# Tuning a nanobody interface through side-chain swaps

The target was the phosphatase-like domain-containing beta-lactamase hydrolase-like protein from Oceanospirillales, possibly one domain of it: MQIHKLSDQLSVSPQIALDDISKLSALGFKSVICNRPDKESDDQPAMQDIEQAVIAAGLIWQHQPVVSGNINDQDVEDFAQLLAKLPQPVFAFCRTGTRCSILWALSQANKMSVDDILNTTANAGYNLNDQQARLESLAK

The starting nanobody was: QVQLVESGGGLVQAGGSLRLSCAASGFSSFDSDFYWYRQAPGKEREWVAAIDLYASKTEYADSVKGRFTISRDNAKNTVYLQMNSLKPEDTAVYYCYVYYYEKYWGQGTQVTVSA

Here is the predicted structure of the unmutated complex.
């Protein structure tokens, strides 16, 4: 299980396995966001099974499916609202963590410099340089 | 509408190489996750490789690690699968796949590896 911290409030991860979910509570997480559409690929764990295991571990579950080819402004706003209201720290996952990281990065454009955002995601293992122009547009 | 068109399949001797291409169209931008799958006759379709948006991460099935490389060329809207050190068990129809609100599969390209 790979956990990539972006802030005190949010860590992101690739697709989690059922066996990993019980560890999230012990690590101090309070909420789980899944940004991956169900049945996106044939080898994907059934989302109902992941959801049930998250709830059984005492964590709050939220499914916000985001299509990788169209991460739009509404997706970013919805993700920011979830981060603001869900019990923290939050654990978010998709297939590789990249969608979760992009959602976080774009949600921070009005709070952090673009350089700080890109350095933070790079230090967590996510190269989001292709988002630079979009981040700059949102920072204004 | 999303369209995926594979090419580059063929007949090759064991130990040889092939490069598959998947030309993709119908997206607002070329930033989707892409997958290669394969299906041998009488077998279930199996995942082979995946590449995330912006080519930041690649993943491979254990059976192909170190031999296959997935890549993308965003200027050409194309995803590639470089297959080296081919084995007879790699014989299959290879499919390009994307999820973009729905599942989209290419028509497939046959790869046949002779002993």
């Amino acid at each position: 299980m790979q956990i990539h911290k972006l802030s005190d409030q949010l860590s992101v991860s690739p697709q989690i396995a059922l066996d990993d979910i019980s560890k999230l509570s012990a690590l101090g997480f309070k909420s789980v966001i899944c940004n991956r559409p169900d049945k996106e690929s044939d080898d994907q764990p059934a989302m109902q099974d992941i959801e049930q295991a998250v709830i059984a571990a005492g964590l709050i579950w939220q499914h916000q499916p985001v299509v990788s080819g169209n991460i739009n402004d509404q997706d970013v706003e919805d993700f920011a609202q979830l981060l603001a209201k869900l019990p923290q720290p939050v654990f978010a996952f998709c297939r590789t963590g990249t969608r979760c990281s992009i959602l976080w990065a774009l949600s921070q454009a009005n709070k952090m410099s673009v350089d700080d955002i890109l350095n933070t995601t790079a230090n967590a293992g996510y190269n989001l340089n292709d988002q630079q122009a979009r981040l700059e547009s949102l920072a204004k | 509408q999303v369209q995926l068109v594979e090419s580059g399949g063929g007949l090759v001797q064991a130990g040889g190489s092939l490069r598959l291409s998947c030309a993709a169209s119908g997206f607002s931008s070329f930033d989707s996750d892409f997958y290669w799958y394969r299906q041998a006759p009488g077998k279930e379709r199996e995942w082979v490789a995946a590449i995330d948006l912006y080519a930041s991460k690649t993943e491979y099935a254990d059976s192909v690690k170190g031999r296959f490389t997935i890549s993308r060329d965003n200027a050409k809207n194309t995803v590639y699968l470089q297959m080296n050190s081919l084995k007879p068990e790699d014989t299959a129809v290879y499919y390009c796949y994307v999820y973009y609100y729905e599942k989209y599969w290419g028509q497939g390209t046959q790869v046949t590896v002779s002993a």

Residues are numbered sequentially along each chain, without an antibody numbering scheme. Every structure and outcome here came from computation, and none from a laboratory measurement.

The site combined loops and helices. The nanobody's CDR1 lay by the target's Ser68, Gly69 and Arg95. CDR2 reached the helical Thr98, Ile102 and Asp130, while CDR3 met the loops holding Pro37, Glu40, Val67 and Asn70. Each candidate was made by swapping nanobody residues in the best design so far, the parent sequence, and was compared with that parent.

## CDR2 and the helical face

With leucine 53 to tryptophan applied, binding to the target was predicted to be reduced. The CDR2 leucine had rested against the target's Thr98 and Ile102, whereas tryptophan lay against Ile71 and Ile102. The broad, rigid ring may have fitted this hydrophobic patch less well.

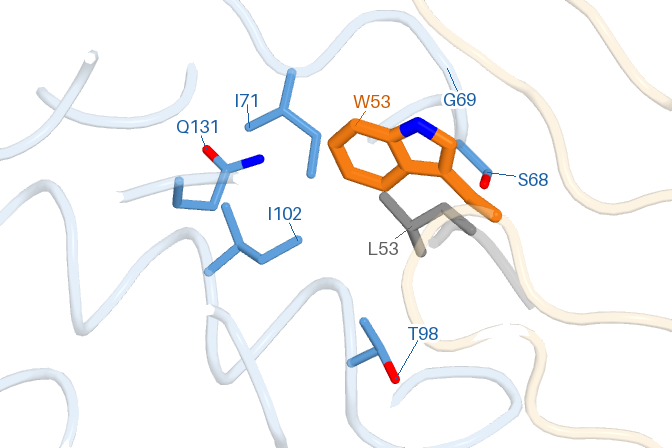
Leucine 53 to tryptophan near the target's Ile71, Thr98 and Ile102, with the old side chain gray, the new one orange and target residues blue. Throughout, dashed lines are the polar contacts of just the one model drawn; the text goes by what most predictions agree on, which may be fewer bonds.

On the next prediction, isoleucine 51 to valine would make binding weaker. Both side chains only grazed the target's Arg95, so the contacts did not explain the loss.

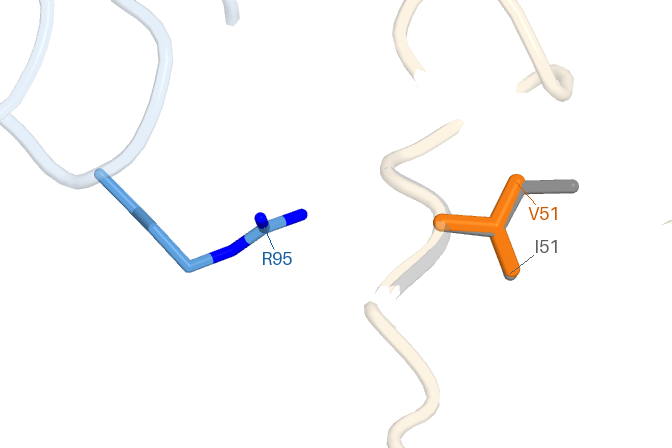
Isoleucine 51 to valine beside the target's Arg95.

The alanine 50 to lysine candidate, modelled with the target, was seemingly a far weaker binder. Alanine had just brushed the target's Arg95, and lysine yielded no reliable model of the complex. A long, positive side chain next to arginine plausibly brought both crowding and repulsion.

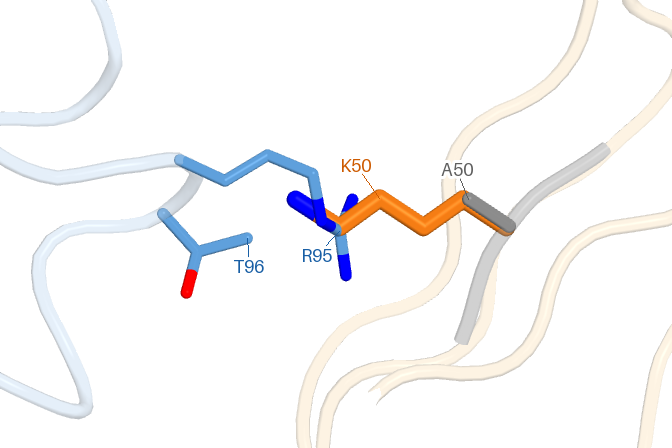
Alanine 50 to lysine, overlaid on the parent's pose near the target's Arg95 and Thr96.

## Aromatic side chains across the loops

Predicted affinity after swapping phenylalanine 34 to valine was higher than the parent's. Neither residue at this CDR1 position held a steady target contact, suggesting an indirect effect on how the loops sat. The nanobody's Ser32 gained a hydrogen bond to the target's Ser68 backbone, and its Tyr35 gained one to Arg36, although its Tyr54 lost one to Gln131. This candidate became the parent sequence.

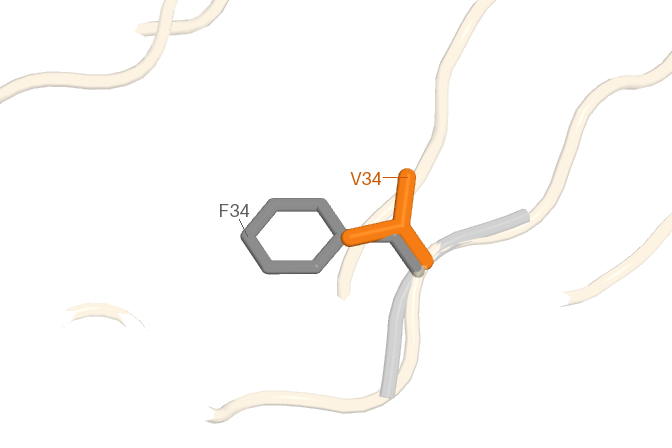
Phenylalanine 34 to valine, with no target residue close enough to be drawn.

With tyrosine 35 to asparagine applied, predicted binding was greatly reduced. The tyrosine had hydrogen-bonded to the target's Arg36 and Glu40 and leaned on Ser41 and Arg95, while asparagine made no lasting contact. The nanobody's Asp33 also let go of the target's Ser68, so the cause may have been a wider rearrangement.

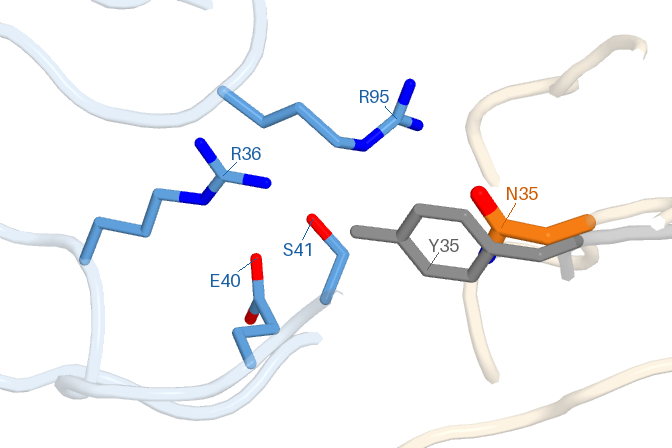
Tyrosine 35 to asparagine near the target's Arg36, Glu40, Ser41 and Arg95.

According to the model, tyrosine 99 to glutamine would make binding much weaker. This CDR3 ring had lain against the target's Pro37 and Glu40, and without it the complex could not be placed with confidence. Aromatic rings stack well on proline, an interaction that a flexible amide probably could not replace.

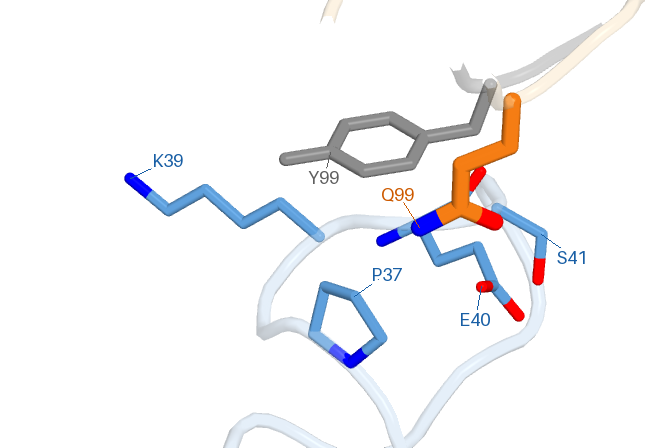
Tyrosine 99 to glutamine, overlaid on the parent's pose near the target's Pro37 and Glu40.

Modelled in complex, the tyrosine 54 to valine candidate appeared to be a stronger binder. The tyrosine had touched the target's Gly69, Ile71 and Ile102, whereas valine sat against Asp130. The nanobody's Leu53 gained packing on the target's Ser68 and Thr98, and its Ile51 formed a backbone hydrogen bond to Arg95. A smaller residue perhaps let CDR2 settle better, despite hydrogen bonds lost elsewhere. The swap was carried forward.

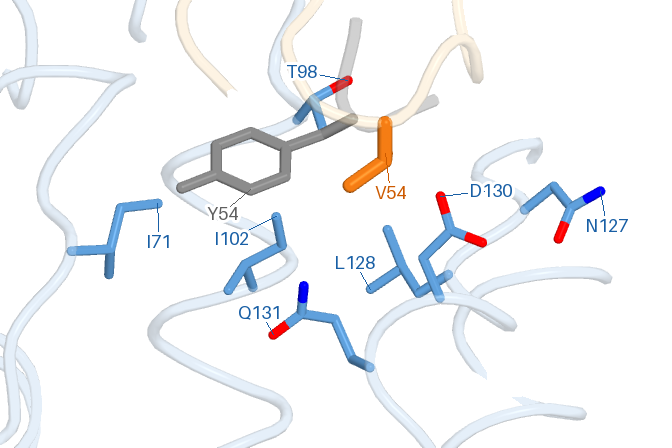
Tyrosine 54 to valine near the target's Ile71, Ile102 and Asp130.

## Charged residues at the rim

Computed affinity after swapping lysine 57 to isoleucine was about the same as the parent's. Isoleucine preserved the CDR2 packing against the target's Thr96 and Tyr126 but lost the hydrogen bond to the Gly125 backbone. Lysine's hydrocarbon stem may therefore have mattered more than its charged tip. The parent sequence stayed unchanged.

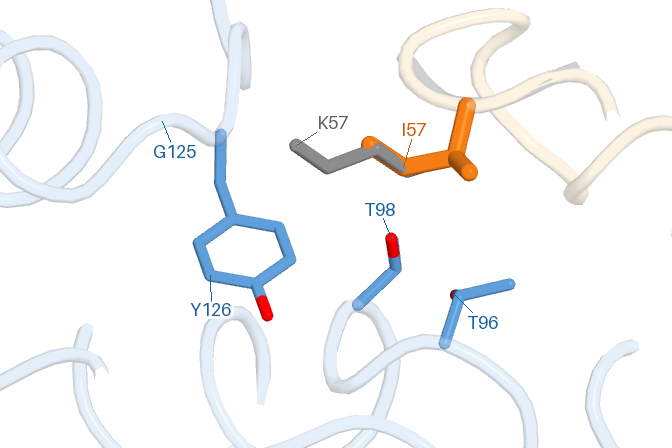
Lysine 57 to isoleucine near the target's Thr96, Gly125 and Tyr126.

With lysine 103 to arginine applied, binding was predicted to be roughly maintained. The CDR3 lysine had scarcely reached the target, while arginine hydrogen-bonded to the Lys39 backbone and formed a salt bridge with Asp42. Such polar contacts compete with water, which could explain why they brought no clear gain. The swap was not adopted on its own.

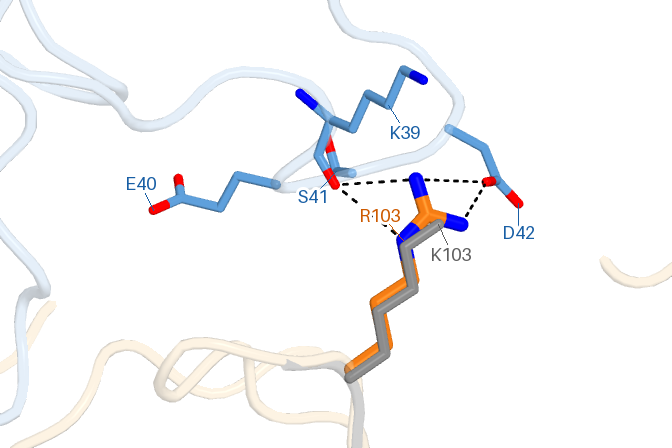
Lysine 103 to arginine near the target's Lys39 and Asp42.

## The CDR3 tyrosines

On this prediction, tyrosine 97 to leucine would make binding weaker. The tyrosine had hydrogen-bonded to the backbone of the target's Glu40. Leucine, shorter and lacking a hydroxyl, only skimmed Glu40 and Ser41, so the missing bond was a likely cause.

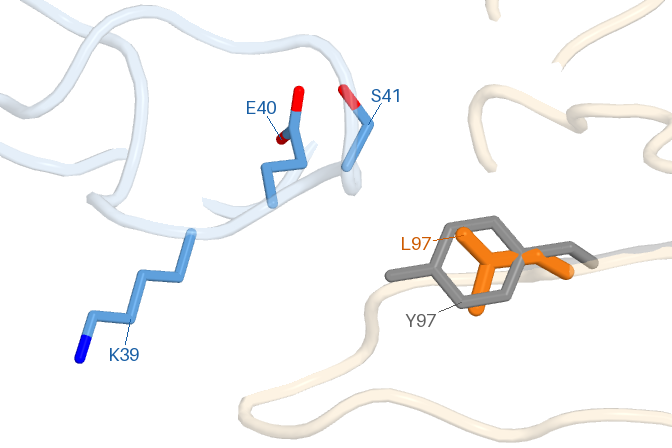
Tyrosine 97 to leucine near the target's Glu40 and Ser41.

The tyrosine 99 to lysine candidate emerged from modelling as a far weaker binder. As with glutamine, no dependable pose was found. A positive charge might seem to suit the target's Glu40, but it apparently could not substitute for a ring against Pro37.

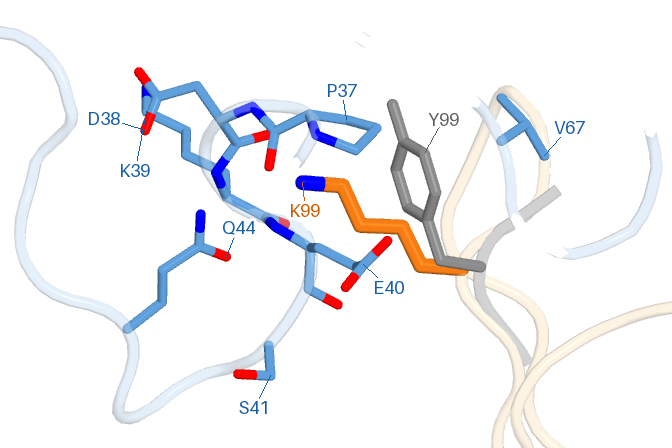
Tyrosine 99 to lysine, overlaid on the parent's pose near the target's Pro37, Asp38 and Glu40.

Expected affinity after swapping tyrosine 100 to aspartate was much lower than the parent's. The ring had covered the target's Val67, Gly69 and Asn70, whereas aspartate found no stable partner. The nanobody's Asp33 and Ile51 also lost contacts with the target's Arg95. A short, charged side chain was probably a poor match for this uncharged surface.

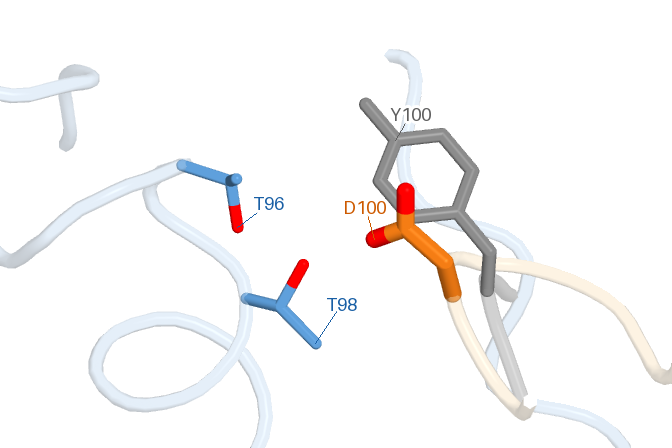
Tyrosine 100 to aspartate near the target's Thr96 and Thr98, with the parent overlaid on the candidate's pose.

## Around the target's Ser68, Glu40 and Arg95

With serine 32 to glutamate applied in CDR1, modelled binding was reduced. Serine had lightly touched the target's Ser68 and Gly69, and glutamate pressed against Gly69. Meanwhile the nanobody's Asp33 lost its packing on Ser68, and its Tyr35 lost the bond to Arg36. The larger, charged residue may have nudged its neighbors out of place.

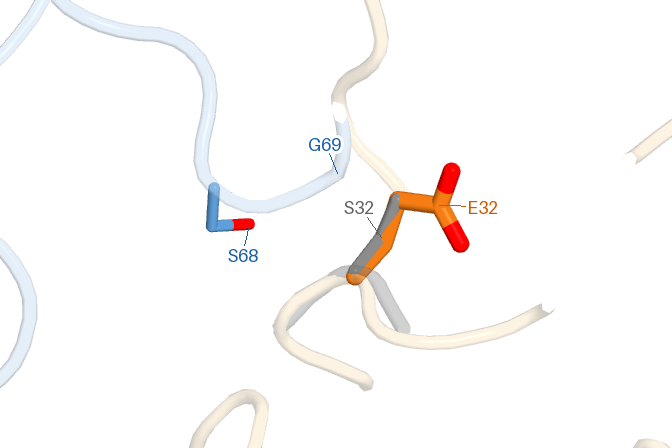
Serine 32 to glutamate near the target's Ser68 and Gly69.

By the model's estimate, aspartate 31 to leucine would make binding little different. Both residues made only glancing contact with the target's Ser68 and Gly69, which may explain the tolerance of such different chemistry. The nanobody's Ser32 gained a hydrogen bond to Ser68, but the parent sequence was retained.

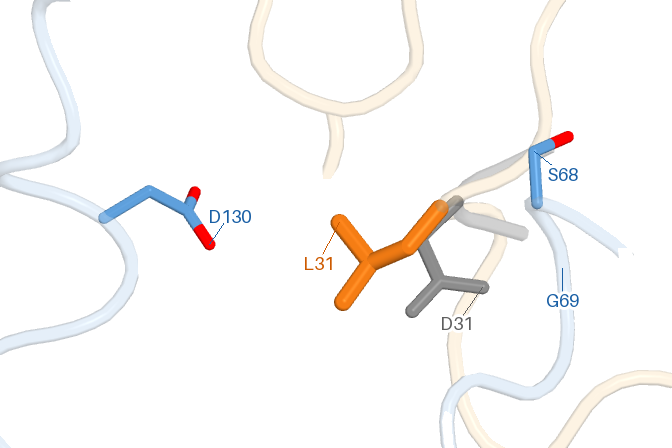
Aspartate 31 to leucine near the target's Ser68 and Gly69.

The tyrosine 99 to tryptophan candidate was modelled as a much weaker binder. Tryptophan still lay against the target's Pro37 and Glu40 and also reached Val67. However, the nanobody's Tyr35 lost its bond to Arg36, and its Leu53 came away from Ser68. Together with glutamine and lysine, this suggested that the position needed tyrosine's particular size and shape.

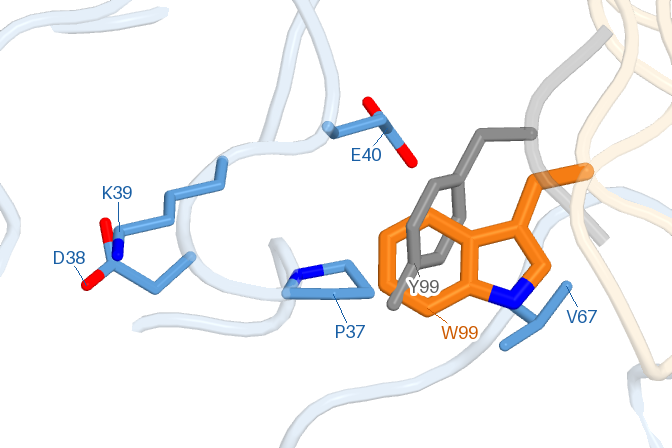
Tyrosine 99 to tryptophan near the target's Pro37, Glu40 and Val67.

With tyrosine 35 to threonine, lysine 57 to isoleucine and lysine 103 to arginine combined, predicted affinity was higher than the parent's. Threonine gave up the tyrosine's contacts with the target's Arg36, Glu40, Ser41 and Arg95. Isoleucine again rested on Thr96 and Tyr126, and arginine again engaged Lys39 and Asp42.

The latter two swaps had each been about neutral, but threonine was never tried alone, so no single swap could take the credit. Since asparagine had shed the same contacts and fared far worse, contacts alone did not explain position 35. All three swaps entered the parent sequence.

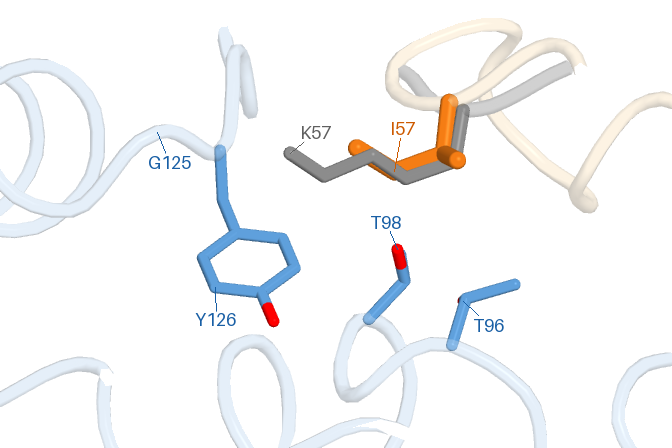
Lysine 57 to isoleucine, one of the combined swaps, near the target's Thr96 and Tyr126.

On this prediction, leucine 53 to proline would make binding far weaker. Leucine had nestled among the target's Ser68, Ile71, Thr98 and Ile102, while proline barely reached Ser68. Its short ring probably left the patch unfilled and may have constrained CDR2. New hydrogen bonds from CDR1 to the target's Ser68 and Gly69 did not compensate.

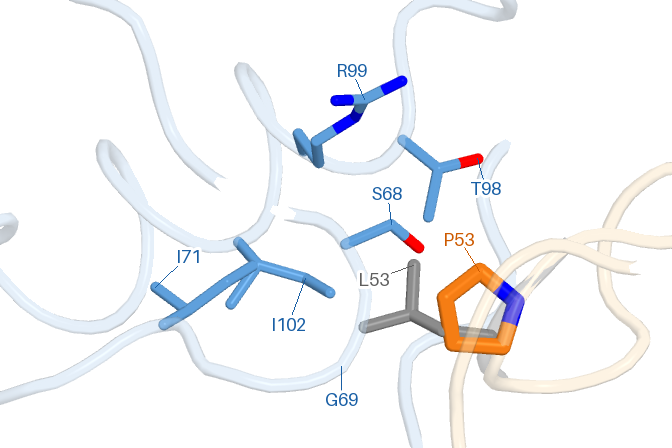
Leucine 53 to proline near the target's Ser68, Ile71, Thr98 and Ile102.

## The whole interface

The best design was the three-swap candidate, which carried Val34, Thr35, Val54, Ile57 and Arg103. Its interface was modelled with confidence, and it was predicted to bind far better than the starting nanobody.

Its sequence was: QVQLVESGGGLVQAGGSLRLSCAASGFSSFDSDVTWYRQAPGKEREWVAAIDLVASITEYADSVKGRFTISRDNAKNTVYLQMNSLKPEDTAVYYCYVYYYERYWGQGTQVTVSA

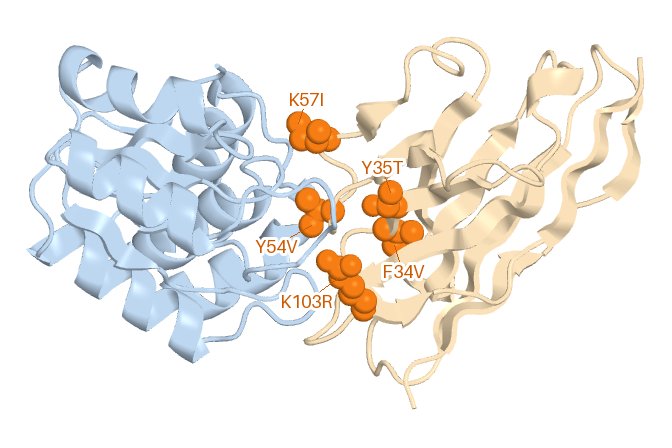
The final complex, with the target pale blue, the nanobody pale orange and side chains that differ from the start as orange spheres.

The predictions favored tyrosines in CDR3: at 99 against the target's Pro37 and Glu40, at 100 across Val67, Gly69 and Asn70, and at 97 for bonding to the Glu40 backbone. In CDR2, they favored a medium-sized aliphatic leucine at 53 against the target's Ile71, Thr98 and Ile102, with a compact valine at 54. Valine was also preferred at 34, while Thr35, Ile57 and Arg103 were favored only as a set.

The nanobody's acidic Asp33 and Glu59 formed salt bridges with the target's Arg95, and Asp33 also paired with Arg99. Its Asp52 and Tyr101 hydrogen-bonded to the target's Thr98 and Asn70, respectively. These positions were never varied, so their importance remained an inference.

The predictions argued against replacing the tyrosines at 97, 99 and 100, and against lysine at 50, valine at 51, tryptophan or proline at 53, glutamate at 32 and asparagine at 35. Overall, they favored side chains that fitted this surface closely over those that simply added bulk or charge.